# A nanobody against an acidic surface of a viral S1 motif protein

The surface this nanobody covers is a set of strands and adjoining loops, where aspartates and a glutamate surround a small hydrophobic patch. It belongs to the S1 motif domain-containing protein of Annadreamyvirus. All structures and binding effects here are computed, not measured.

Target sequence: MGTGLVAYDTVYPYQVEAEDYVRFTIDGEVHEGTVLNVDDTVDGIHITLSDDTEGDADIFTLSDDDMVDLLTRETVEI

Starting nanobody: QVQLQESGGGLVQAGGSLRLSCAASGRTDSSFIYGWFRQAPGKEREFVATILWSSGSTYYTDSVKGRFTISRDNAKNTVYLQMNSLKPDDTAVYYCAADPGFNGKISNPSNYEYWGQGTQVTVSS

Here is the predicted structure of the unmutated complex.
Amino acid sequence: MGTGLVAYDTVYPYQVEAEDYVRFTIDGEVHEGTVLNVDDTVDGIHITLSDDTEGDADIFTLSDDDMVDLLTRETVEI
Amino acid sequence: QVQLQESGGGLVQAGGSLRLSCAASGRTDSSFIYGWFRQAPGKEREFVATILWSSGSTYYTDSVKGRFTISRDNAKNTVYLQMNSLKPDDTAVYYCAADPGFNGKISNPSNYEYWGQGTQVTVSS
């Protein structure tokens, strides 16, 4: 038995909430992390992710038609 | 185009307080991310605090948490840094920075497009 992160839903950025673990792609680069904050701005949706490895944070701007995967841990049988 | 002007720096004894101001002018909007950075002689510019204009969400480097507070005043288009319990190690030139939105780390000064000229803070023992 093992545990892995799996996508259980795909949502628009405005549907993302603080504490969600998410994955999305910007300019061909994949980003993952725990959501610290979601802000609706004139330029789009700002999603702030925790950077657990450095104790820092990353901010990303997504548009209304971007897609965000919601991830959760699941136990996988071998 | 955006211009930033810092004020409020000076000389203060350890344990004292100062409030820095960063007045923003030009074409700003709610997407803007504001930050304070500081630079001591011979050192690289260091992240201090960030505020997201739209929500007022704030982030701080560990060494200032509980002592410094970043805030905003919408009517004056101004960002503040309230610095309490000042230590000699806080001595630096403090810079206000702003960007209309970036993808990346809030602590990375290269992500911010607009900068003020800096205000000196000197904390004596």

Numbering runs sequentially along each chain, without an antibody scheme. Target residues are always labelled as such, and all others belong to the binder. Each variant is made from, and compared with, the incumbent, the best design so far.

## The three binding loops

What happens with G104->K and S107->T in CDR3, where G104 forms a backbone hydrogen bond with target I59 and S107 hydrogen-bonds to target D56?

Prediction: A large predicted loss, so the starting design stays. The variant cannot be placed reliably on the target. A lysine may crowd the close backbone pairing that glycine allows, but either substitution could be responsible.

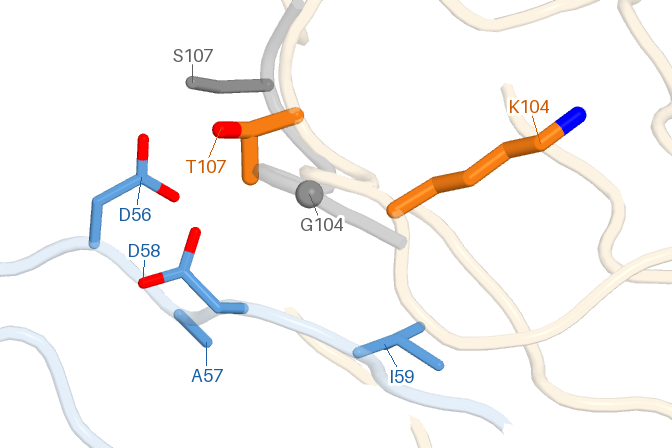
G104->K and S107->T laid onto the earlier pose by target D56, A57, D58 and I59, with old side chains gray, new ones orange and target residues blue. Throughout, dashed lines are the polar contacts of just the one model drawn; some don't hold up in repeat predictions, and the text doesn't count them.

S31 in CDR1 touches and hydrogen-bonds to target D43, while N103 in CDR3 rests on target F60 and bonds to the backbone of target T61. How do S31->N and N103->T fare?

Prediction: The variant is inferior by the score and is dropped. Its position on the target is too uncertain for contacts to explain why.

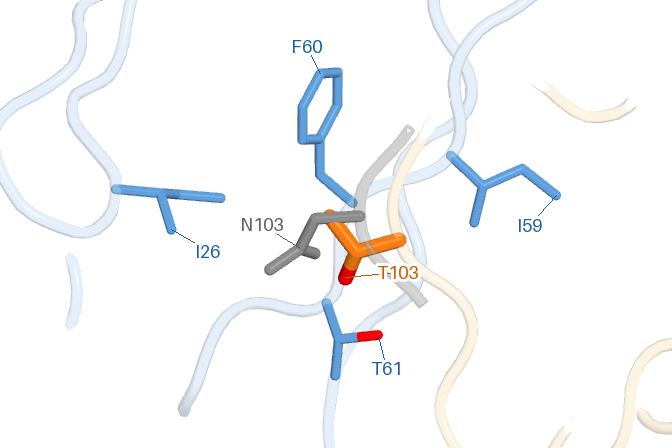
N103->T laid onto the earlier pose, with target I26, I59, F60 and T61.

In CDR2, S54 lies against target T41 and Y59 against target T48. What follows from S54->T with Y59->F?

Prediction: This variant is predicted to bind more tightly and becomes the incumbent. T54 now meets target D39, and F59 lies on target L36 and A57. S55 gains a hydrogen bond to target N37, and framework K65 a salt bridge to target E54. A ring without its hydroxyl plausibly suits the nonpolar leucine and alanine, though the credit cannot be divided.

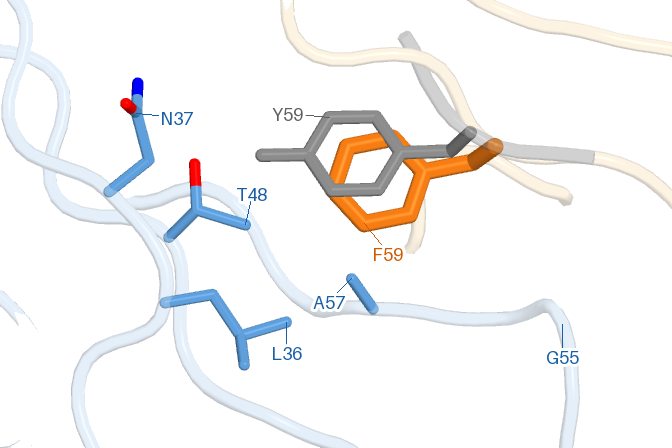
Y59->F among target L36, N37, T48, G55 and A57.

In this incumbent, R27 in CDR1 forms a salt bridge with target D43, and F102 in CDR3 covers target I59 while its backbone bonds to target T61. What do R27->N and F102->V do?

Prediction: They bring a predicted loss and are not kept. N27 has no lasting contact, and V102 only grazes target I59. Removing the charge pair and shrinking the hydrophobic cover could both contribute.

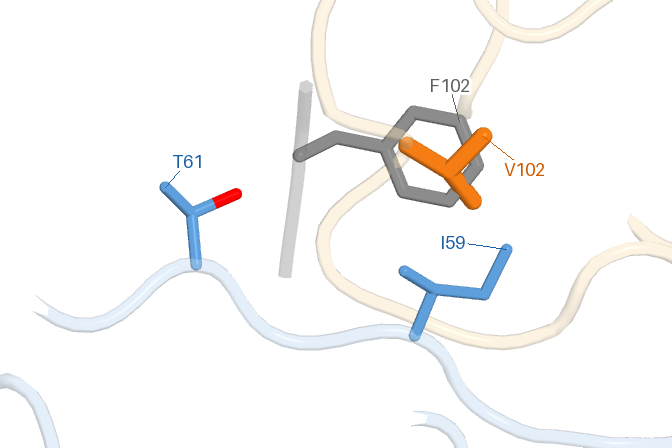
F102->V beside target I59 and T61.

S107 hydrogen-bonds to target D56 through both backbone and side chain. How does S107->N compare?

Prediction: It is far inferior by the score, so serine stays. N107 still touches and bonds to target D56, but the backbone bond disappears, as does the bridge from K65 to target E54. The longer amide probably cannot reproduce serine's close fit.

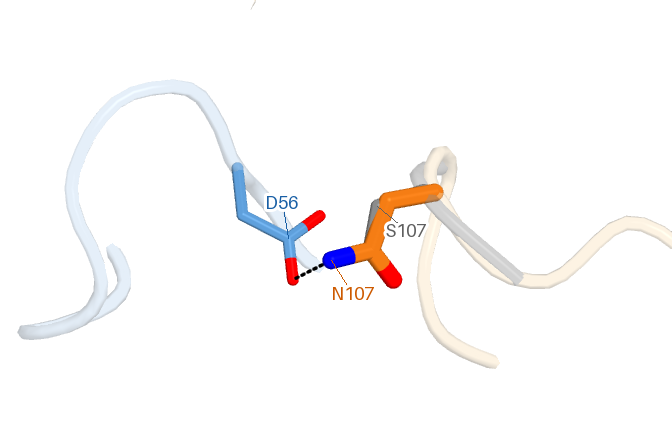
S107->N next to target D56.

S31 now touches target T41, while N103 contacts target I26 and F60 and bonds to the backbone of target T61. What comes of S31->K with N103->L?

Prediction: The variant is predicted to bind much more weakly and is set aside. No dependable binding arrangement emerges. Leucine cannot make asparagine's side-chain hydrogen bond, which may matter, but the lysine could also be at fault.

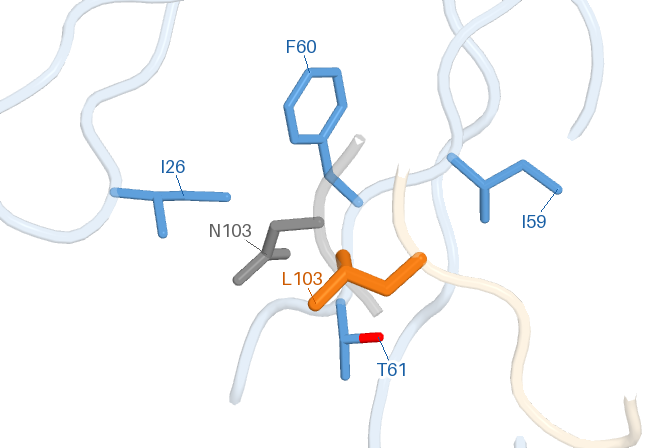
N103->L with target I26, I59, F60 and T61.

D99 in CDR3 makes no persistent contact with the target. What is the effect of D99->S?

Prediction: The score is essentially unchanged, and the incumbent keeps D99. S99 has no persistent contact either, which suggests that this side chain contributes little to the interface.

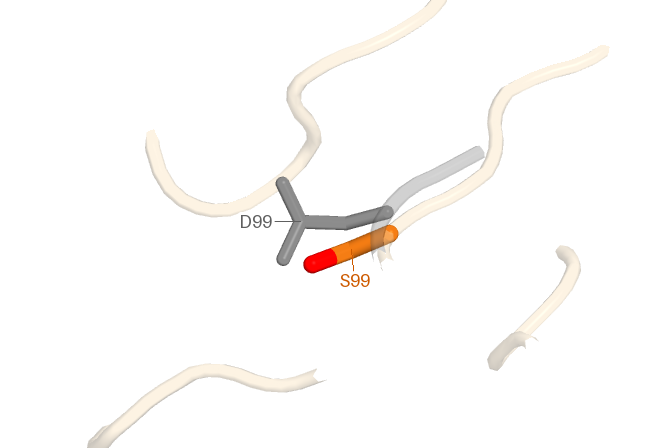
D99->S, with no target residue near enough to draw.

## Around target I59 and the target D43 loop

L52 in CDR2 sits against target N37 and T48, and F102 engages target I59 and T61. What happens with L52->F and F102->Y?

Prediction: A predicted loss, leaving the incumbent in place. The binder shifts, with F52 also reaching target L36 and Y102 only brushing target D43, H46 and I59. F59 loses contact with target A57. Extra bulk at either position may displace the loops.

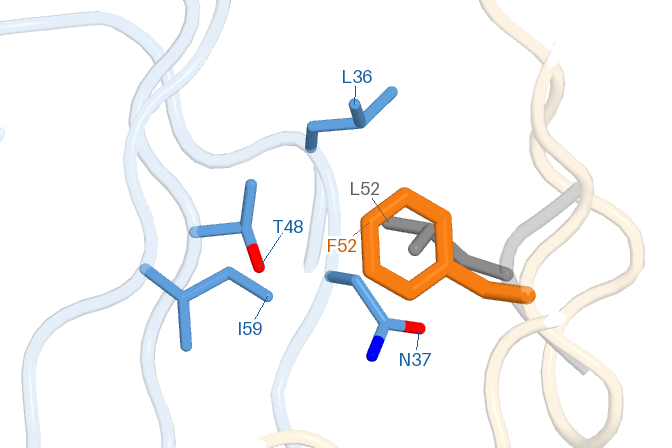
L52->F with target L36, N37, T48 and I59, the old binder laid onto the new pose.

How does R27->N fare alone, replacing the arginine that pairs with target D43?

Prediction: It is predicted to bind more weakly, so arginine remains. N27 finds no stable partner, and new contacts from F32 to target D39, H46 and I59 do not compensate. A long, positive side chain seems to suit this acidic loop better than a short, neutral one.

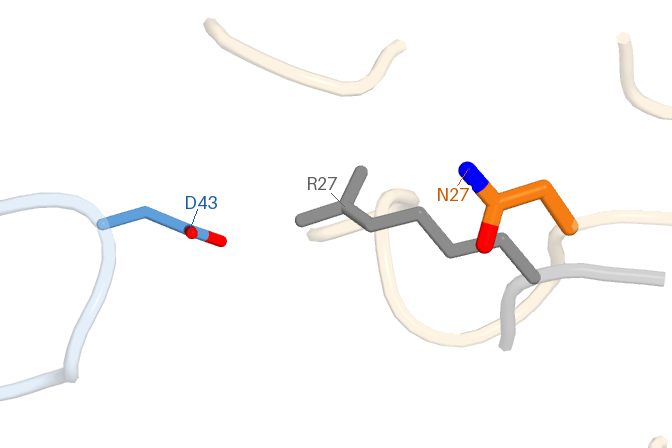
R27->N near target D43.

What about F102->S alone, at the residue that covers target I59 and bonds through its backbone to target T61?

Prediction: The variant is inferior by the score, and phenylalanine stays. S102 holds no steady contact, and P100 comes away from target D43. Serine is probably too small and polar to cover an isoleucine. The earlier valine and tyrosine also made only faint contact, so the fit may depend on shape as well as hydrophobicity.

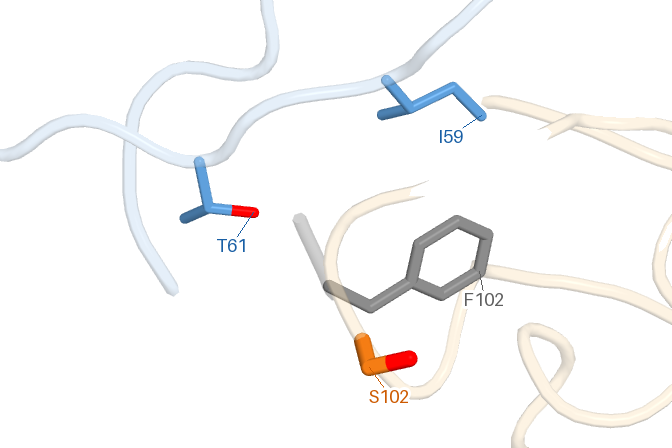
F102->S beside target I59 and T61.

S31 leans on target T41. What does S31->D change?

Prediction: It gives a predicted gain and is carried forward. D31 touches target T41 and V42, and W53 in CDR2 gains contact with target H46 and I59, although S55 loses its bond to target N37. Charge alone would argue against an aspartate beside this acidic loop, so the benefit may be indirect, perhaps through the shape of CDR1.

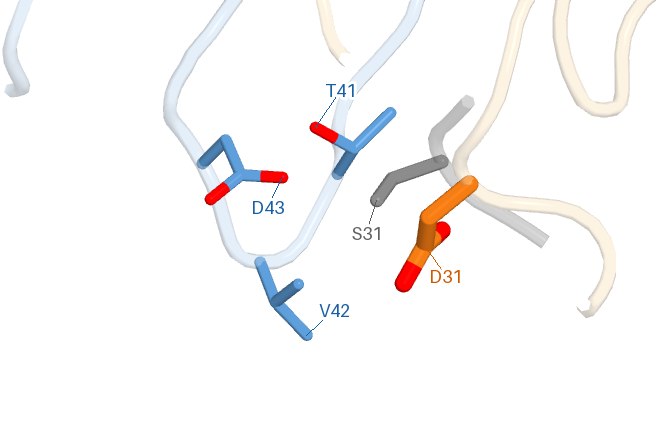
S31->D by target T41, V42 and D43.

## CDR2 and CDR3 along the target strands

S57 hydrogen-bonds to target N37, while K105 forms salt bridges with target D51 and D58 and lies along target D56. How do S57->G and K105->V fare?

Prediction: The pair is far inferior by the score and is discarded. G57 scarcely reaches target N37. V105 touches target D58 and bonds to it through the backbone, but the salt bridges are gone. Removing a positive charge from this acidic cluster is a likely cost, though it is not tested alone.

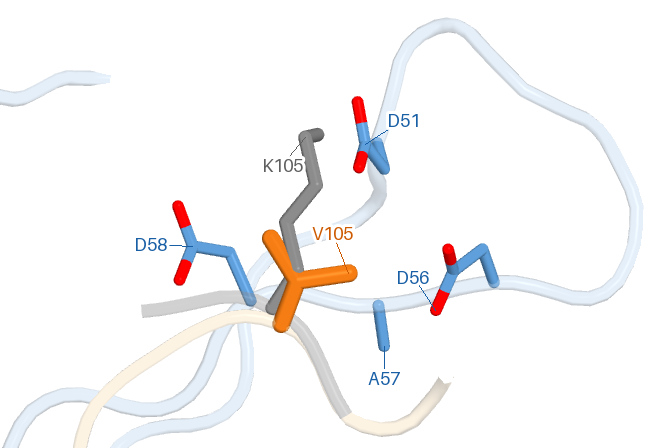
K105->V among target D51, D56, A57 and D58.

S55 bonds to target D39 through backbone and side chain, and G101 lightly touches target H46 and T61. What follows from S55->G with G101->S?

Prediction: Binding is predicted to be much weaker, and neither is kept. G55 has no lasting contact, S101 merely brushes target D43, and the salt bridges of R27 and K65 vanish. The missing hydroxyl may release CDR2, or the added side chain may distort CDR3.

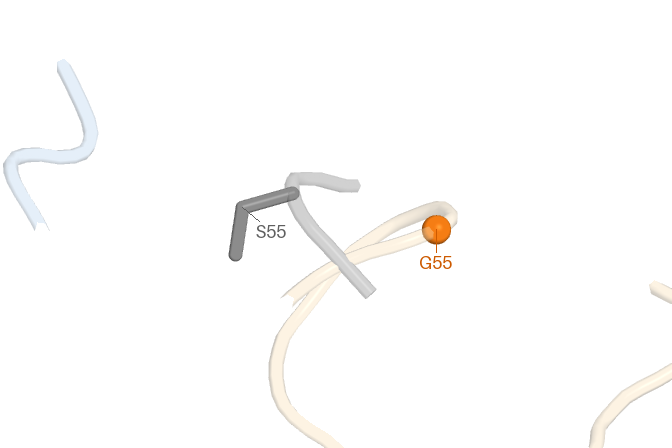
S55->G, the old binder laid onto the new pose, with no target residue near enough to draw.

With L52 against target N37 and T48, and F102 on target I59, what do L52->I and F102->V do?

Prediction: They cause a large predicted loss, so the incumbent stands. I52 contacts target T48 and I59, V102 hardly reaches target I59, and W53 loses its packing against target D39, T41 and H46. Poorer aromatic contact at both 53 and 102 may explain the result.

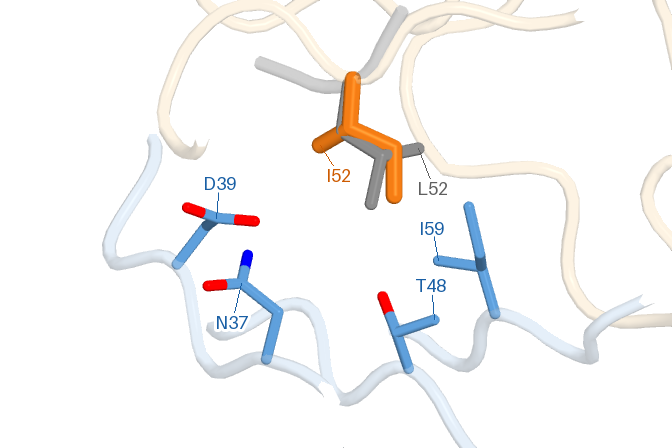
L52->I with target N37, D39, T48 and I59.

F59 rests on target L36, G55 and A57, while N103 touches target I26 and F60 and bonds to the backbone of target T61. How does F59->Y with N103->T compare?

Prediction: It is inferior by the score and is not adopted. Y59 adds a hydrogen bond to target N37 but leaves target G55. T103 keeps target F60 and bonds to target T61 but leaves target I26. The new hydrogen bonding apparently does not offset the other changes.

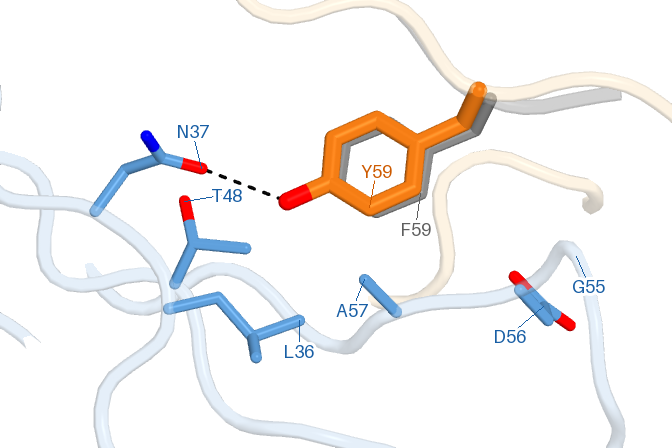
F59->Y among target L36, N37, T48, G55, D56 and A57.

## CDR1 and the neighbouring loops

D29 in CDR1 has no steady partner on the target, and L52 still lies against target N37 and T48. What comes of D29->E with L52->T?

Prediction: The variant is superior by the score and becomes the incumbent. E29 also lacks a partner, and T52 only skims target N37, D39, T48 and I59. Nearby, T54 gains backbone and side-chain bonds to target D39, and S55 regains its bond to target N37, while N103 loses its hold on target I26 and T61. A smaller residue at 52 may let CDR2 settle closer, although a contribution from E29 cannot be excluded.

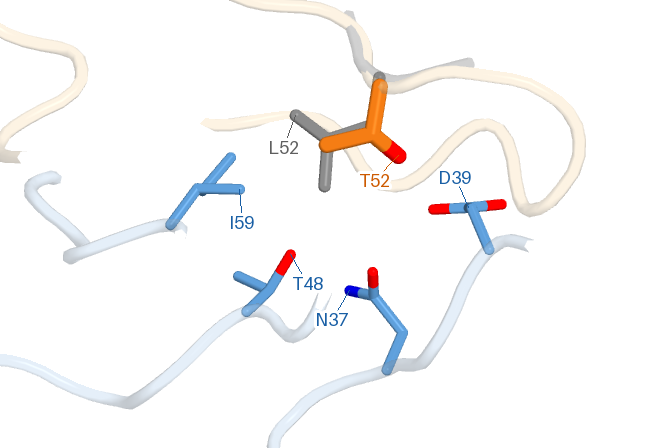
L52->T with target N37, D39, T48 and I59.

D31 now only grazes target V42 and D43, as G101 does target H46 and T61. What happens with D31->S and G101->S?

Prediction: A large predicted loss follows, and both are dropped. S31 touches target T41 and D43 and bonds to the latter, but W53 comes away from target T41, H46 and I59. The lost tryptophan packing may outweigh the new bond.

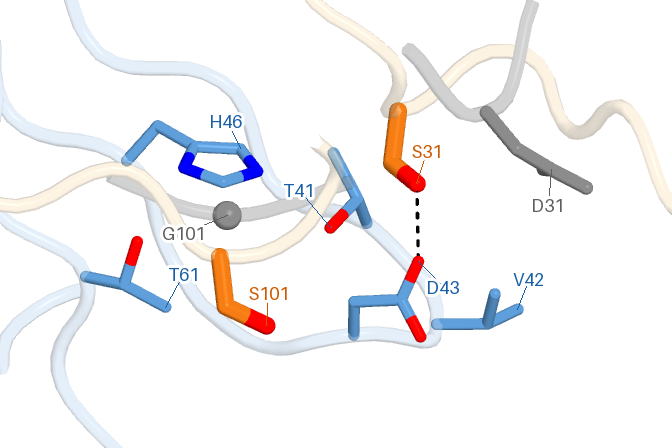
D31->S and G101->S with target T41, V42, D43, H46 and T61.

How does D31->S fare alone, given the aspartate's light contact with target V42 and D43?

Prediction: It is predicted to bind much more weakly, so aspartate stays. S31 touches target T41 and bonds to target D43, and W53 loses no contacts this time. This substitution is therefore costly without G101->S, for reasons the contacts do not reveal.

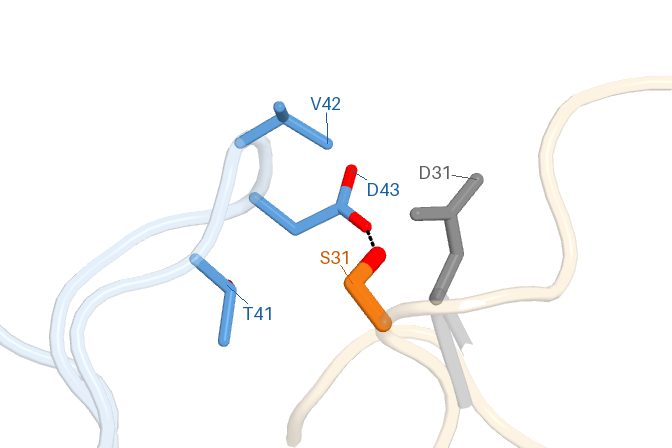
D31->S by target T41, V42 and D43.

## The whole interface

The best design overall: QVQLQESGGGLVQAGGSLRLSCAASGRTESDFIYGWFRQAPGKEREFVATITWTSGSTFYTDSVKGRFTISRDNAKNTVYLQMNSLKPDDTAVYYCAADPGFNGKISNPSNYEYWGQGTQVTVSS

It carries D29->E, S31->D, L52->T, S54->T and Y59->F. It is far superior to the start by the score, and its interface is modelled with confidence.

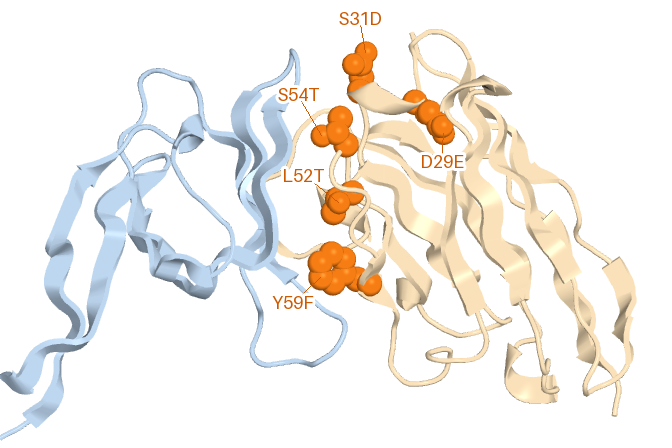
The final complex, with the target pale blue, the binder pale orange and side chains that differ from the start as orange spheres.

The predictions favor a CDR3 that pairs backbone to backbone with the target strand, through F102, G104 and I106 against target T61, I59 and A57. Single substitutions support phenylalanine at 102 over target I59 and a compact serine at 107 beside target D56. Glycine at 101 and 104 and asparagine at 103 also look preferable, on evidence from paired substitutions only.

In CDR2, they favor small hydroxyl side chains at 52, 54, 55 and 57 around target N37 and D39, though none is tested alone. Aromatic rings supply the packing, with W53 over target H46 and I59, and F59 over target L36 and A57.

At the acidic rim, they favor well-placed positive charges: R27 at target D43 and, less directly supported, K105 at target D51 and D58 and K65 at target E54. Position 31 is the exception, where aspartate outperforms serine despite the nearby negative charge. The predictions argue against removing the salt bridges, enlarging the CDR3 glycines or S107, replacing F102, and judging a substitution by an added hydrogen bond alone.